The site on this GntR-family transcriptional regulator poses a mixed chemical problem. Aliphatic side chains form a greasy patch next to a polar stretch carrying both positive and negative charge, and loops expose backbone groups that need hydrogen-bond partners. The binder, a nanobody, has to cover the first while compensating the others for the water it displaces.

Target sequence: MSLAIRIRDEDPTPPYEQLRAQIATAIVTGQLATGTRIPPVRQLARDLGVATGTVARAYKELEQAGLVSTGRGAGTRVTGTASTTSPDPLDALAEDFVARARALGSPDEAIREAVTSQLT

Starting nanobody: QVQLQESGGGLVQPGGSLRLSCAASGFTNLFDADNWVRQAPGEGREWVSSILGFNGKPYYADSVKGRFTIARDNVKNTLYLLMDSLKSDDTAVYYCARLQGGGRGDPSYFDSWGQGTQVTVSS

Structure prediction before any mutation:
């Protein structure tokens, strides 16, 4: 089991979207349980070496999606659950992978071939 | 609820080395951080080192930088503190502690604590 967040400068995806997607995936796959506290914005920015605005934007988008909530004094907590659109964690991973691959410009047949080649 | 248990303390001469272990049980969330904290006789608790679960990034108090190394084995769910070049000032009870939500440094926020292991550095 590997618990990881990595922000890559060479990735054309903006840092805030990289962070948002990785936290969202962790929530839907159960690596972040409902009700758990996530770090304050400034602390996470310092720990990841990114701008505070990067973390703030990622958190704002997660909150707008209903995955986290910020209360006064309670900090930010996970309010979403494992994906309601897919009860199977494998389906949640596949959804995320396909979304990222399409963002890279990969056509559907290339995505399918890439997955198939990893299985053989 | 996470349970934490330290081991590896003992008596060592100045300049010596020790490896502390902290066995953890229970679920580890993405943003959990593991910490070492020490308390010398008659003093308050002093944060020593932290390691973030989500990227493995270590942090150290200035008093131990260059001498102590924190590590975590995610397969064994075990936290380590490798202590080199030990000094008499390092004599303390050492605790492992976990903070849900990835915080570090401030012991007042820690969610779970071990029972402690004694380290004694005597000349």
């Amino acid at each position: 089991m590997s618990l990881a967040i990595r922000i890559r400068d060479e990735d054309p995806t903006p840092p805030y979207e990289q962070l948002r997607a990785q936290i969202a995936t962790a929530i839907v796959t159960g690596q972040l349980a409902t009700g758990t506290r996530i770090p304050p914005v400034r602390q996470l920015a310092r720990d990841l070496g990114v701008a505070t605005g990067t973390v703030a934007r990622a958190y704002k988008e997660l909150e707008q999606a209903g995955l986290v909530s910020t209360g006064r004094g309670a900090g930010t907590r996970v309010t979403g659950t494992a994906s309601t659109t897919s009860p199977d964690p494998l389906d949640a991973l596949a959804e995320d992978f396909v979304a990222r691959a399409r963002a890279l410009g990969s056509p559907d047949e290339a995505i399918r071939e890439a997955v198939t080649s990893q299985l053989t | 609820q996470v349970q934490l248990q330290e081991s590896g303390g003992g008596l060592v001469q100045p300049g010596g080395s020790l490896r502390l272990s902290c066995a953890a049980s229970g679920f580890t969330n993405l943003f959990d951080a593991d910490n070492w904290v020490r308390q010398a006789p008659g003093e308050g608790r002093e944060w020593v080192s932290s390691i973030l679960g989500f990227n493995g990034k270590p942090y150290y108090a200035d008093s131990v930088k260059g001498r102590f190394t924190i590590a975590r084995d995610n397969v064994k769910n075990t936290l380590y503190l490798l202590m080199d070049s030990l000094k008499s000032d390092d004599t303390a009870v050492y605790y492992c502690a976990r903070l849900q939500g990835g915080g570090r440094g401030d012991p007042s926020y820690f969610d779970s604590w071990g029972q402690g292991t004694q380290v004694t550095v005597s000349s």

Residues are numbered sequentially along each chain, not by an antibody scheme. All structures are computational predictions, and each outcome is computed from the modelled interface rather than measured. Every round makes one substitution in the working design, the best nanobody so far.

## Round 1: Y59N

Y59N is predicted to give a worse binder. In CDR2, Y59 hydrogen-bonds to target D47, and the variant cannot be placed reliably on the target. Asparagine can also donate a hydrogen bond but is probably too short to reach. Y59 stays.

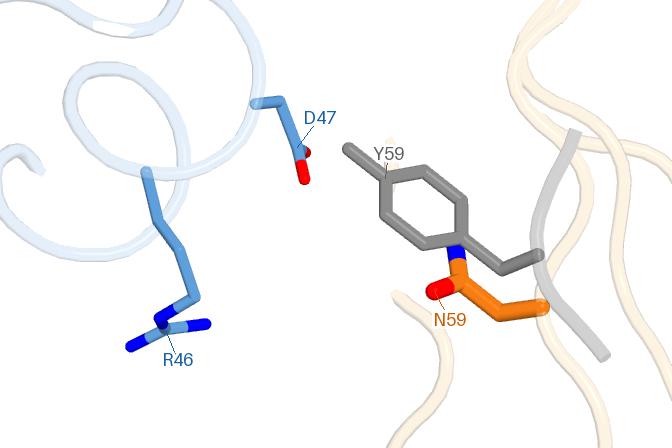
Y59N beside target R46 and D47, with the old side chain in gray, the new one in orange and target residues in blue. In every panel, a dashed line is a polar contact in that particular model; only those that persist from model to model count as bonds in the text.

## Round 2: L52G

The L52G variant is expected to bind far less strongly. L52, also in CDR2, rests against target D47. Glycine removes that side chain and loosens the backbone, either of which might explain why no dependable complex emerges. Leucine is kept.

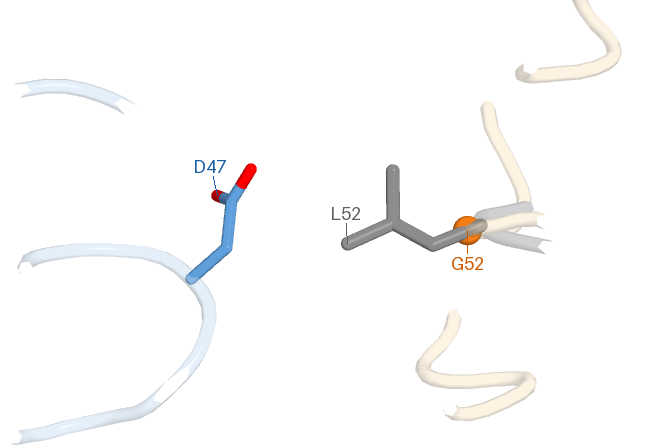
L52G overlaid on the working design's pose, with target D47.

## Round 3: F27V

For F27V, the computed consequence for complex formation is essentially nil. F27 in CDR1 only grazes target G30 and Q31, and valine makes no lasting contact, so the ring seems to contribute little to the interface. The working design retains F27.

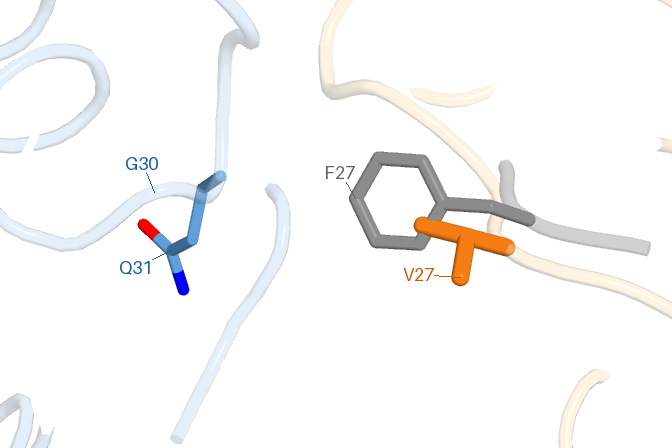
F27V near target G30 and Q31.

## Round 4: L99Y

L99Y is a large predicted loss for binding. L99 in CDR3 merely brushes target R37, yet the variant has no well-defined binding mode. So faint a contact does not explain the loss; the larger ring may disturb the shape of the loop. L99 stays.

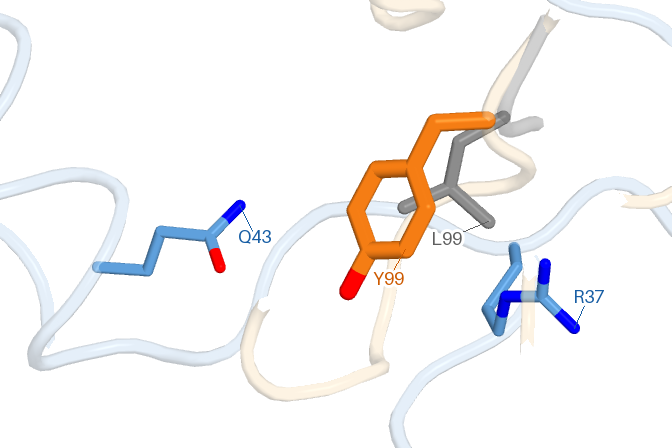
L99Y overlaid on the working design's pose, with target R37 and Q43.

## Round 5: G101A

G101A is modelled as a much worse binder. G101 in CDR3 makes a backbone-to-backbone hydrogen bond with target R37, and with alanine the placement of the nanobody becomes uncertain. The loop may have no room for a methyl group here, or may need backbone angles that favor glycine. G101 is retained.

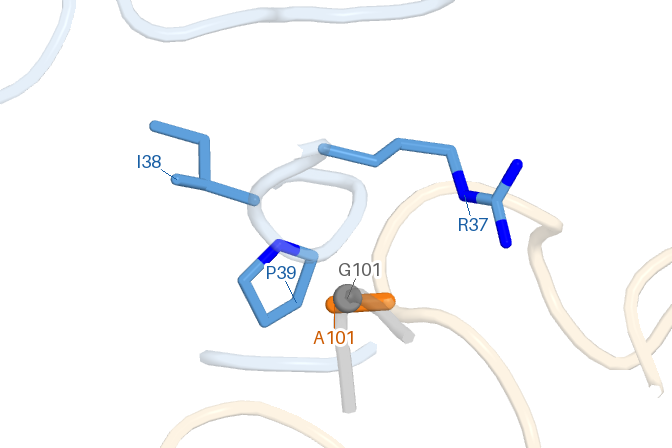
G101A superimposed on the working design's pose, with target R37, I38 and P39.

## Round 6: L30V

The L30V variant is predicted to bind about as strongly. L30 in CDR1 nestles among target L3, A4, I5 and L32, and its backbone bonds to that of target Q31. Valine keeps the packing but not the bond.

Elsewhere, binder N29, Y59 and R104 gain packing against target L32, D47 and Q43, respectively, while binder F54 lets go of target I5 and binder Q100 of target T36. These shifts appear to cancel, and L30 stays.

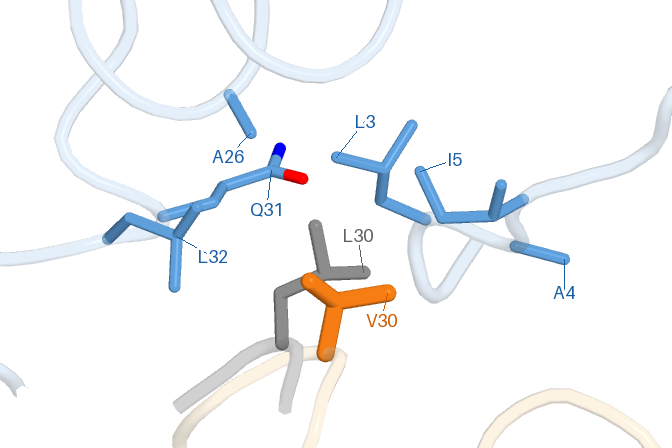
L30V among target L3, A4, I5, A26, Q31 and L32.

## Round 7: F31W

The modelled effect of F31W on complex formation is a large loss. F31 in CDR1 sits in the hydrophobic patch, surrounded by target I5, I23, L32, I38, P39 and L44. Tryptophan yields no credible bound arrangement, suggesting that a pocket suited to a phenyl ring cannot take an indole. F31 remains.

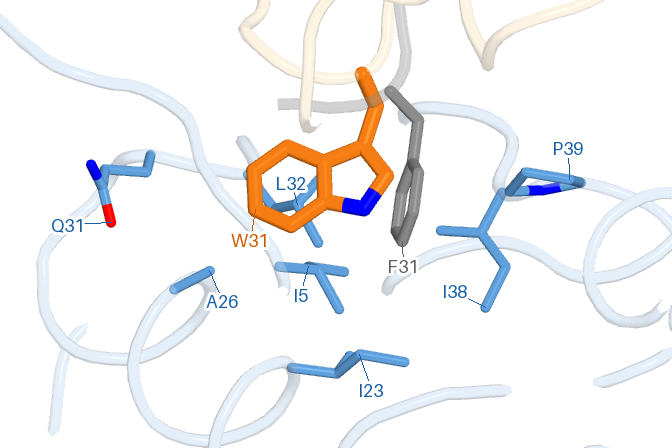
F31W overlaid on the working design's pose, with target residues including I5, I23, L32, I38 and P39.

## Round 8: N29G

N29G is a predicted loss for binding. N29 in CDR1 hydrogen-bonds to the backbone of target A33 and lies against target T36. Glycine has no side chain for either job, which may be why the variant's position is unresolved. N29 is kept.

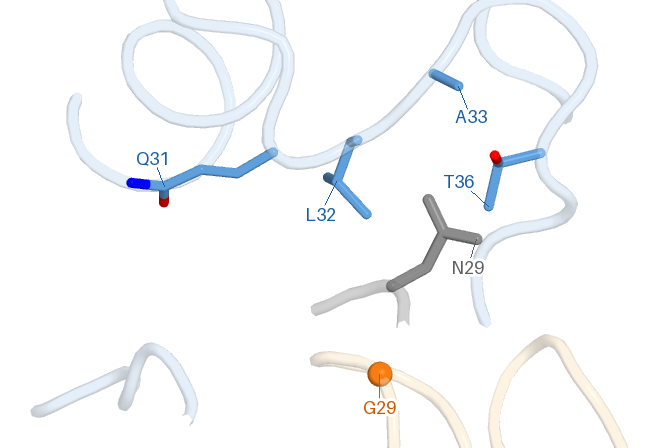
N29G beside target Q31, L32, A33 and T36.

## Round 9: R104Y

R104Y is computed to give a better binder. R104 in CDR3 forms a salt bridge with target D47 but also lies close to the positive charge of target R46. Tyrosine hydrogen-bonds to D47 instead and packs against target Q43, plausibly satisfying the acid without the repulsion.

Binder K57 gains a bond to the backbone of target R46, and binder Y59 now packs against D47. A backbone bond to target R37 passes from binder Q100 to G102, Q100 leaves target T36, and binder F54 loses its backbone bond to target I5. R104Y enters the working design.

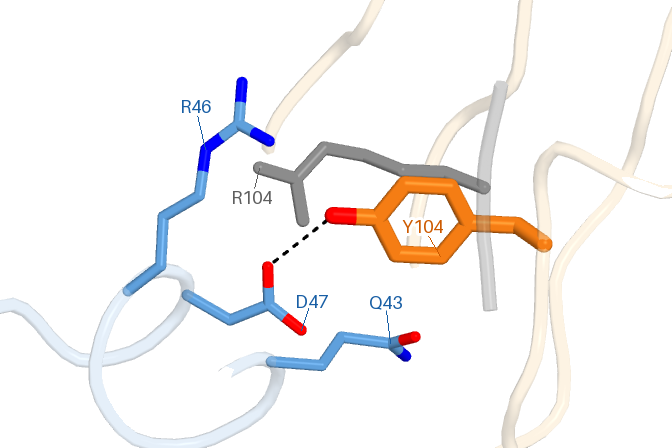
R104Y with target Q43, R46 and D47.

## Round 10: L30I

The L30I variant is expected to bind much less strongly. Isoleucine still meets target L3, I5 and L32 but loses A4 and the backbone bond to Q31. Also gone are the bonds from binder N29 to target A33 and binder G102 to target R37, and the packing of binder F54 against target I5.

Valine also branches next to the backbone and gives up the Q31 bond, yet is tolerated, so neither feature suffices as an explanation. Isoleucine's extra carbon may fit awkwardly, or the Y104 background may matter. L30 stays.

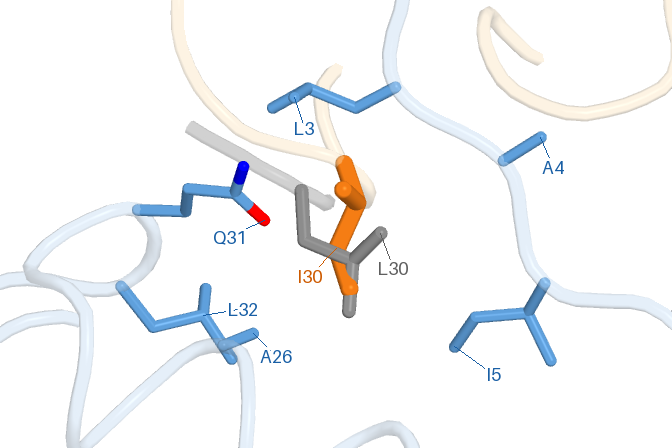
L30I among target L3, A4, I5, A26, Q31 and L32.

## Round 11: G103M

For G103M, the predicted consequence for complex formation is a gain. G103 in CDR3 hardly reaches target P40 and Q43, whereas methionine lies against the P40 ring, probably burying nonpolar surface that glycine leaves open. The backbones of binder G101 and Y109 gain bonds to target R37, and that of binder G102 switches from R37 to target Q43. G103M is carried forward.

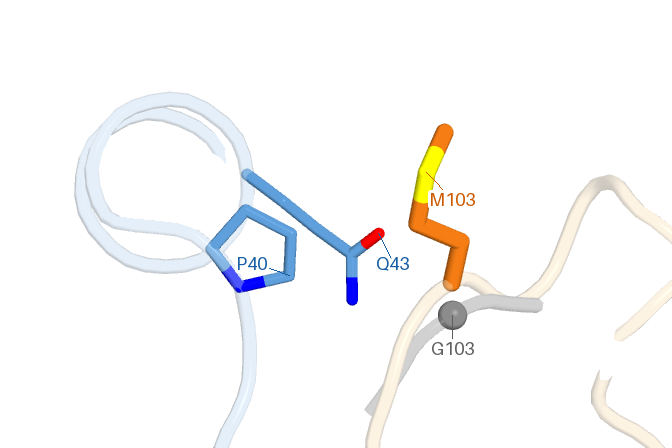
G103M beside target P40 and Q43.

## Round 12: G102L

G102L is a large computed loss for binding. G102 in CDR3 bonds to target Q43 through its backbone, and the leucine variant finds no reliable fit. A bulky side chain may keep this stretch from approaching the target closely. G102 remains.

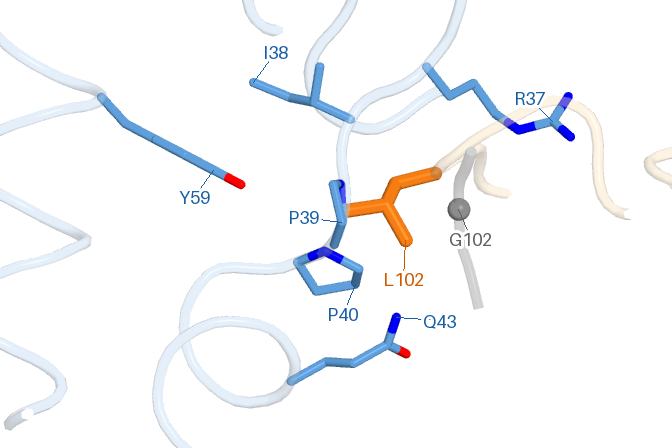
G102L overlaid on the working design's pose, with the target's R37, I38, P39, P40, Q43 and Y59.

## Round 13: F54Y

F54Y is predicted to make a better binder. F54 in CDR2 contacts target I5, L44 and L48. Tyrosine keeps I5 and L44, trades L48 for target P39 and D47, hydrogen-bonds to D47 and restores the backbone bond with I5. Binder K57 loses its bond to target R46. A ring tipped with a hydroxyl seems well suited to this border between greasy and acidic surface. F54Y joins the working design.

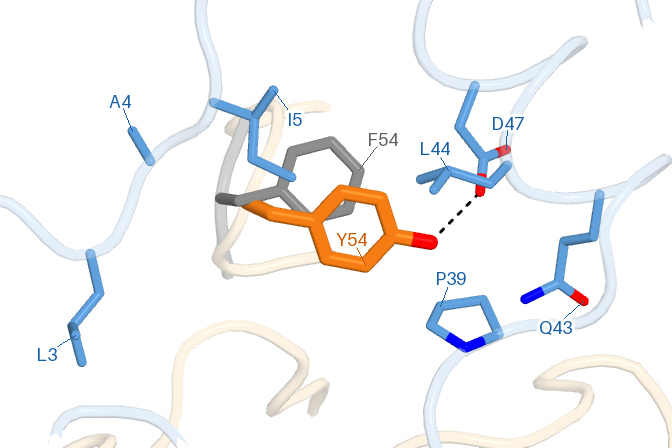
F54Y with target L3, A4, I5, P39, Q43, L44 and D47.

## Round 14: Q100E

The Q100E variant is modelled as binding far less strongly. Q100 in CDR3 by now only skims target T36 and R37. Glutamate forms a salt bridge with target R77, while binder Y104 loses packing against target D47. These contacts hardly account for so large a drop; desolvating the new charge may cost more than the bridge returns. Q100 is kept.

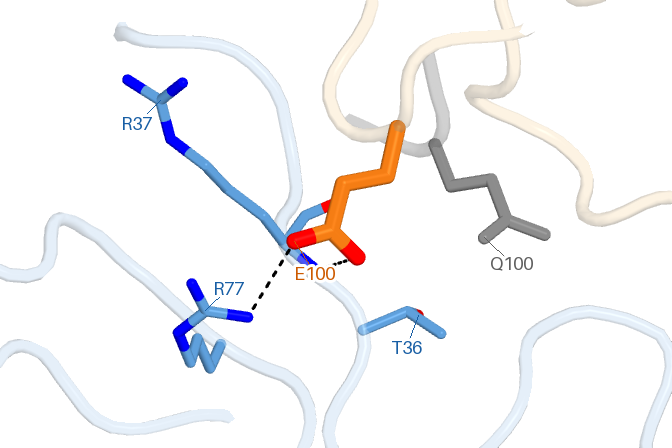
Q100E near target T36, R37 and R77.

## Round 15: L30G

The computed effect of L30G on complex formation is a large loss. Binder L30 now touches target L3, A4, I5, A26 and L32 and retains its backbone bond with Q31. With glycine, no trustworthy complex is obtained. Taken with valine and isoleucine, this suggests that the position needs hydrophobic bulk of a particular shape. L30 stays.

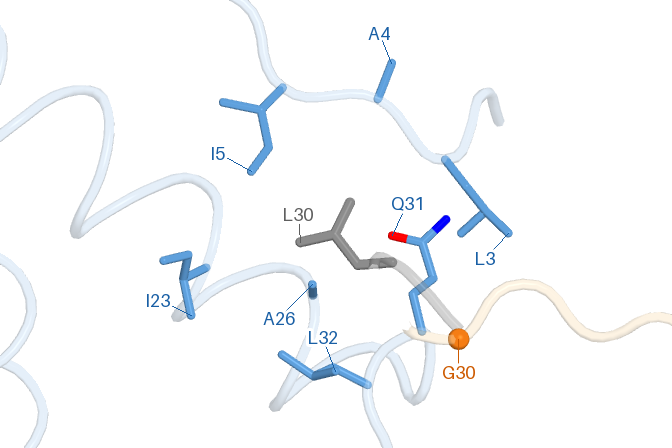
L30G overlaid on the working design's pose, with target L3, A4, I5, I23, A26, Q31 and L32.

## Round 16: T28F

T28F is a large predicted loss for binding. T28 in CDR1 makes only glancing contact with target L3 and Q31, and phenylalanine finds no stable partner. Binder L30 loses target A26 and its backbone bond to Q31, and binder Y109 loses packing against target R37. The ring may displace CDR1 while offering nothing in return. T28 is retained.

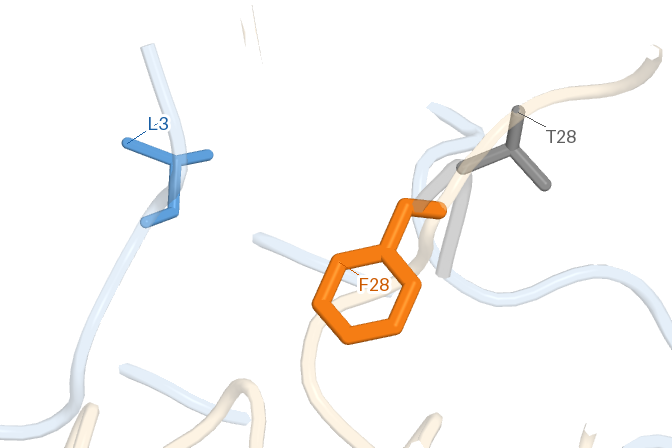
T28F beside target L3.

## Round 17: G101A

G101A, now on the updated working design, is again predicted to give a much worse binder. Binder G101 has only marginal contact with target R37 here, yet alanine still leaves the binding mode undefined. This points to tight space or loop geometry more than to any one hydrogen bond. Glycine stays.

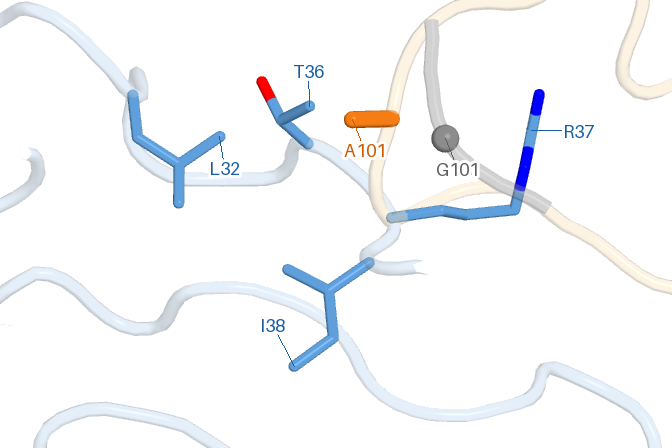
G101A superimposed on the working design's pose, with target L32, T36, R37 and I38.

## The resulting design

The best design of the series is F54Y/G103M/R104Y. Its predicted binding is far better than that of the starting nanobody, and its interface is modelled with confidence.

Final sequence: QVQLQESGGGLVQPGGSLRLSCAASGFTNLFDADNWVRQAPGEGREWVSSILGYNGKPYYADSVKGRFTIARDNVKNTLYLLMDSLKSDDTAVYYCARLQGGMYGDPSYFDSWGQGTQVTVSS

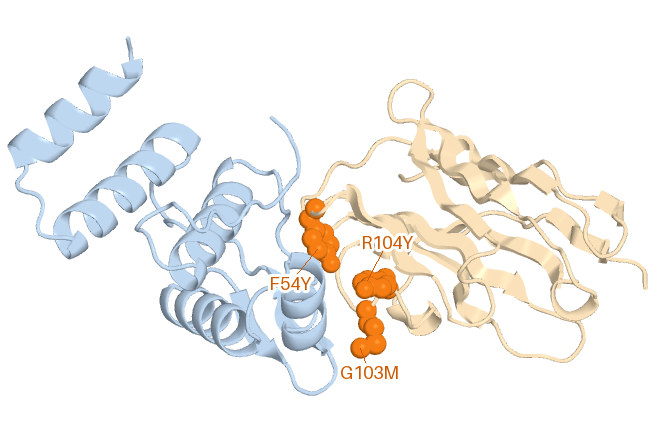
The whole complex, with the target in pale blue, the binder in pale orange and the F54Y/G103M/R104Y side chains as orange spheres.

On the target's hydrophobic patch, the predictions favor closely fitted nonpolar side chains in CDR1: phenylalanine at 31 and leucine at 30, with valine tolerated at 30 in the starting background. Beside them, binder N29 holds the backbone of target A33.

Around target D47, they favor uncharged partners: hydrogen-bonding tyrosines at binder 54 and 104, packing from binder L52 and Y59, and a bond from binder N55 to the D47 backbone. In CDR3 they favor glycines at 101 and 102, the latter bonding to target Q43, followed by methionine at 103 to cover target P40. Binder Y109 and D111 engage target R37, the aspartate through a salt bridge.

In the binder, the predictions argue against extra bulk at 28, 31, 99, 101 and 102, isoleucine or glycine at 30, and trimming the side chains at 29, 52 or 59. A salt bridge alone is no reason to choose a residue: arginine at 104 and glutamate at 100 each make one, and each ranks below an uncharged alternative.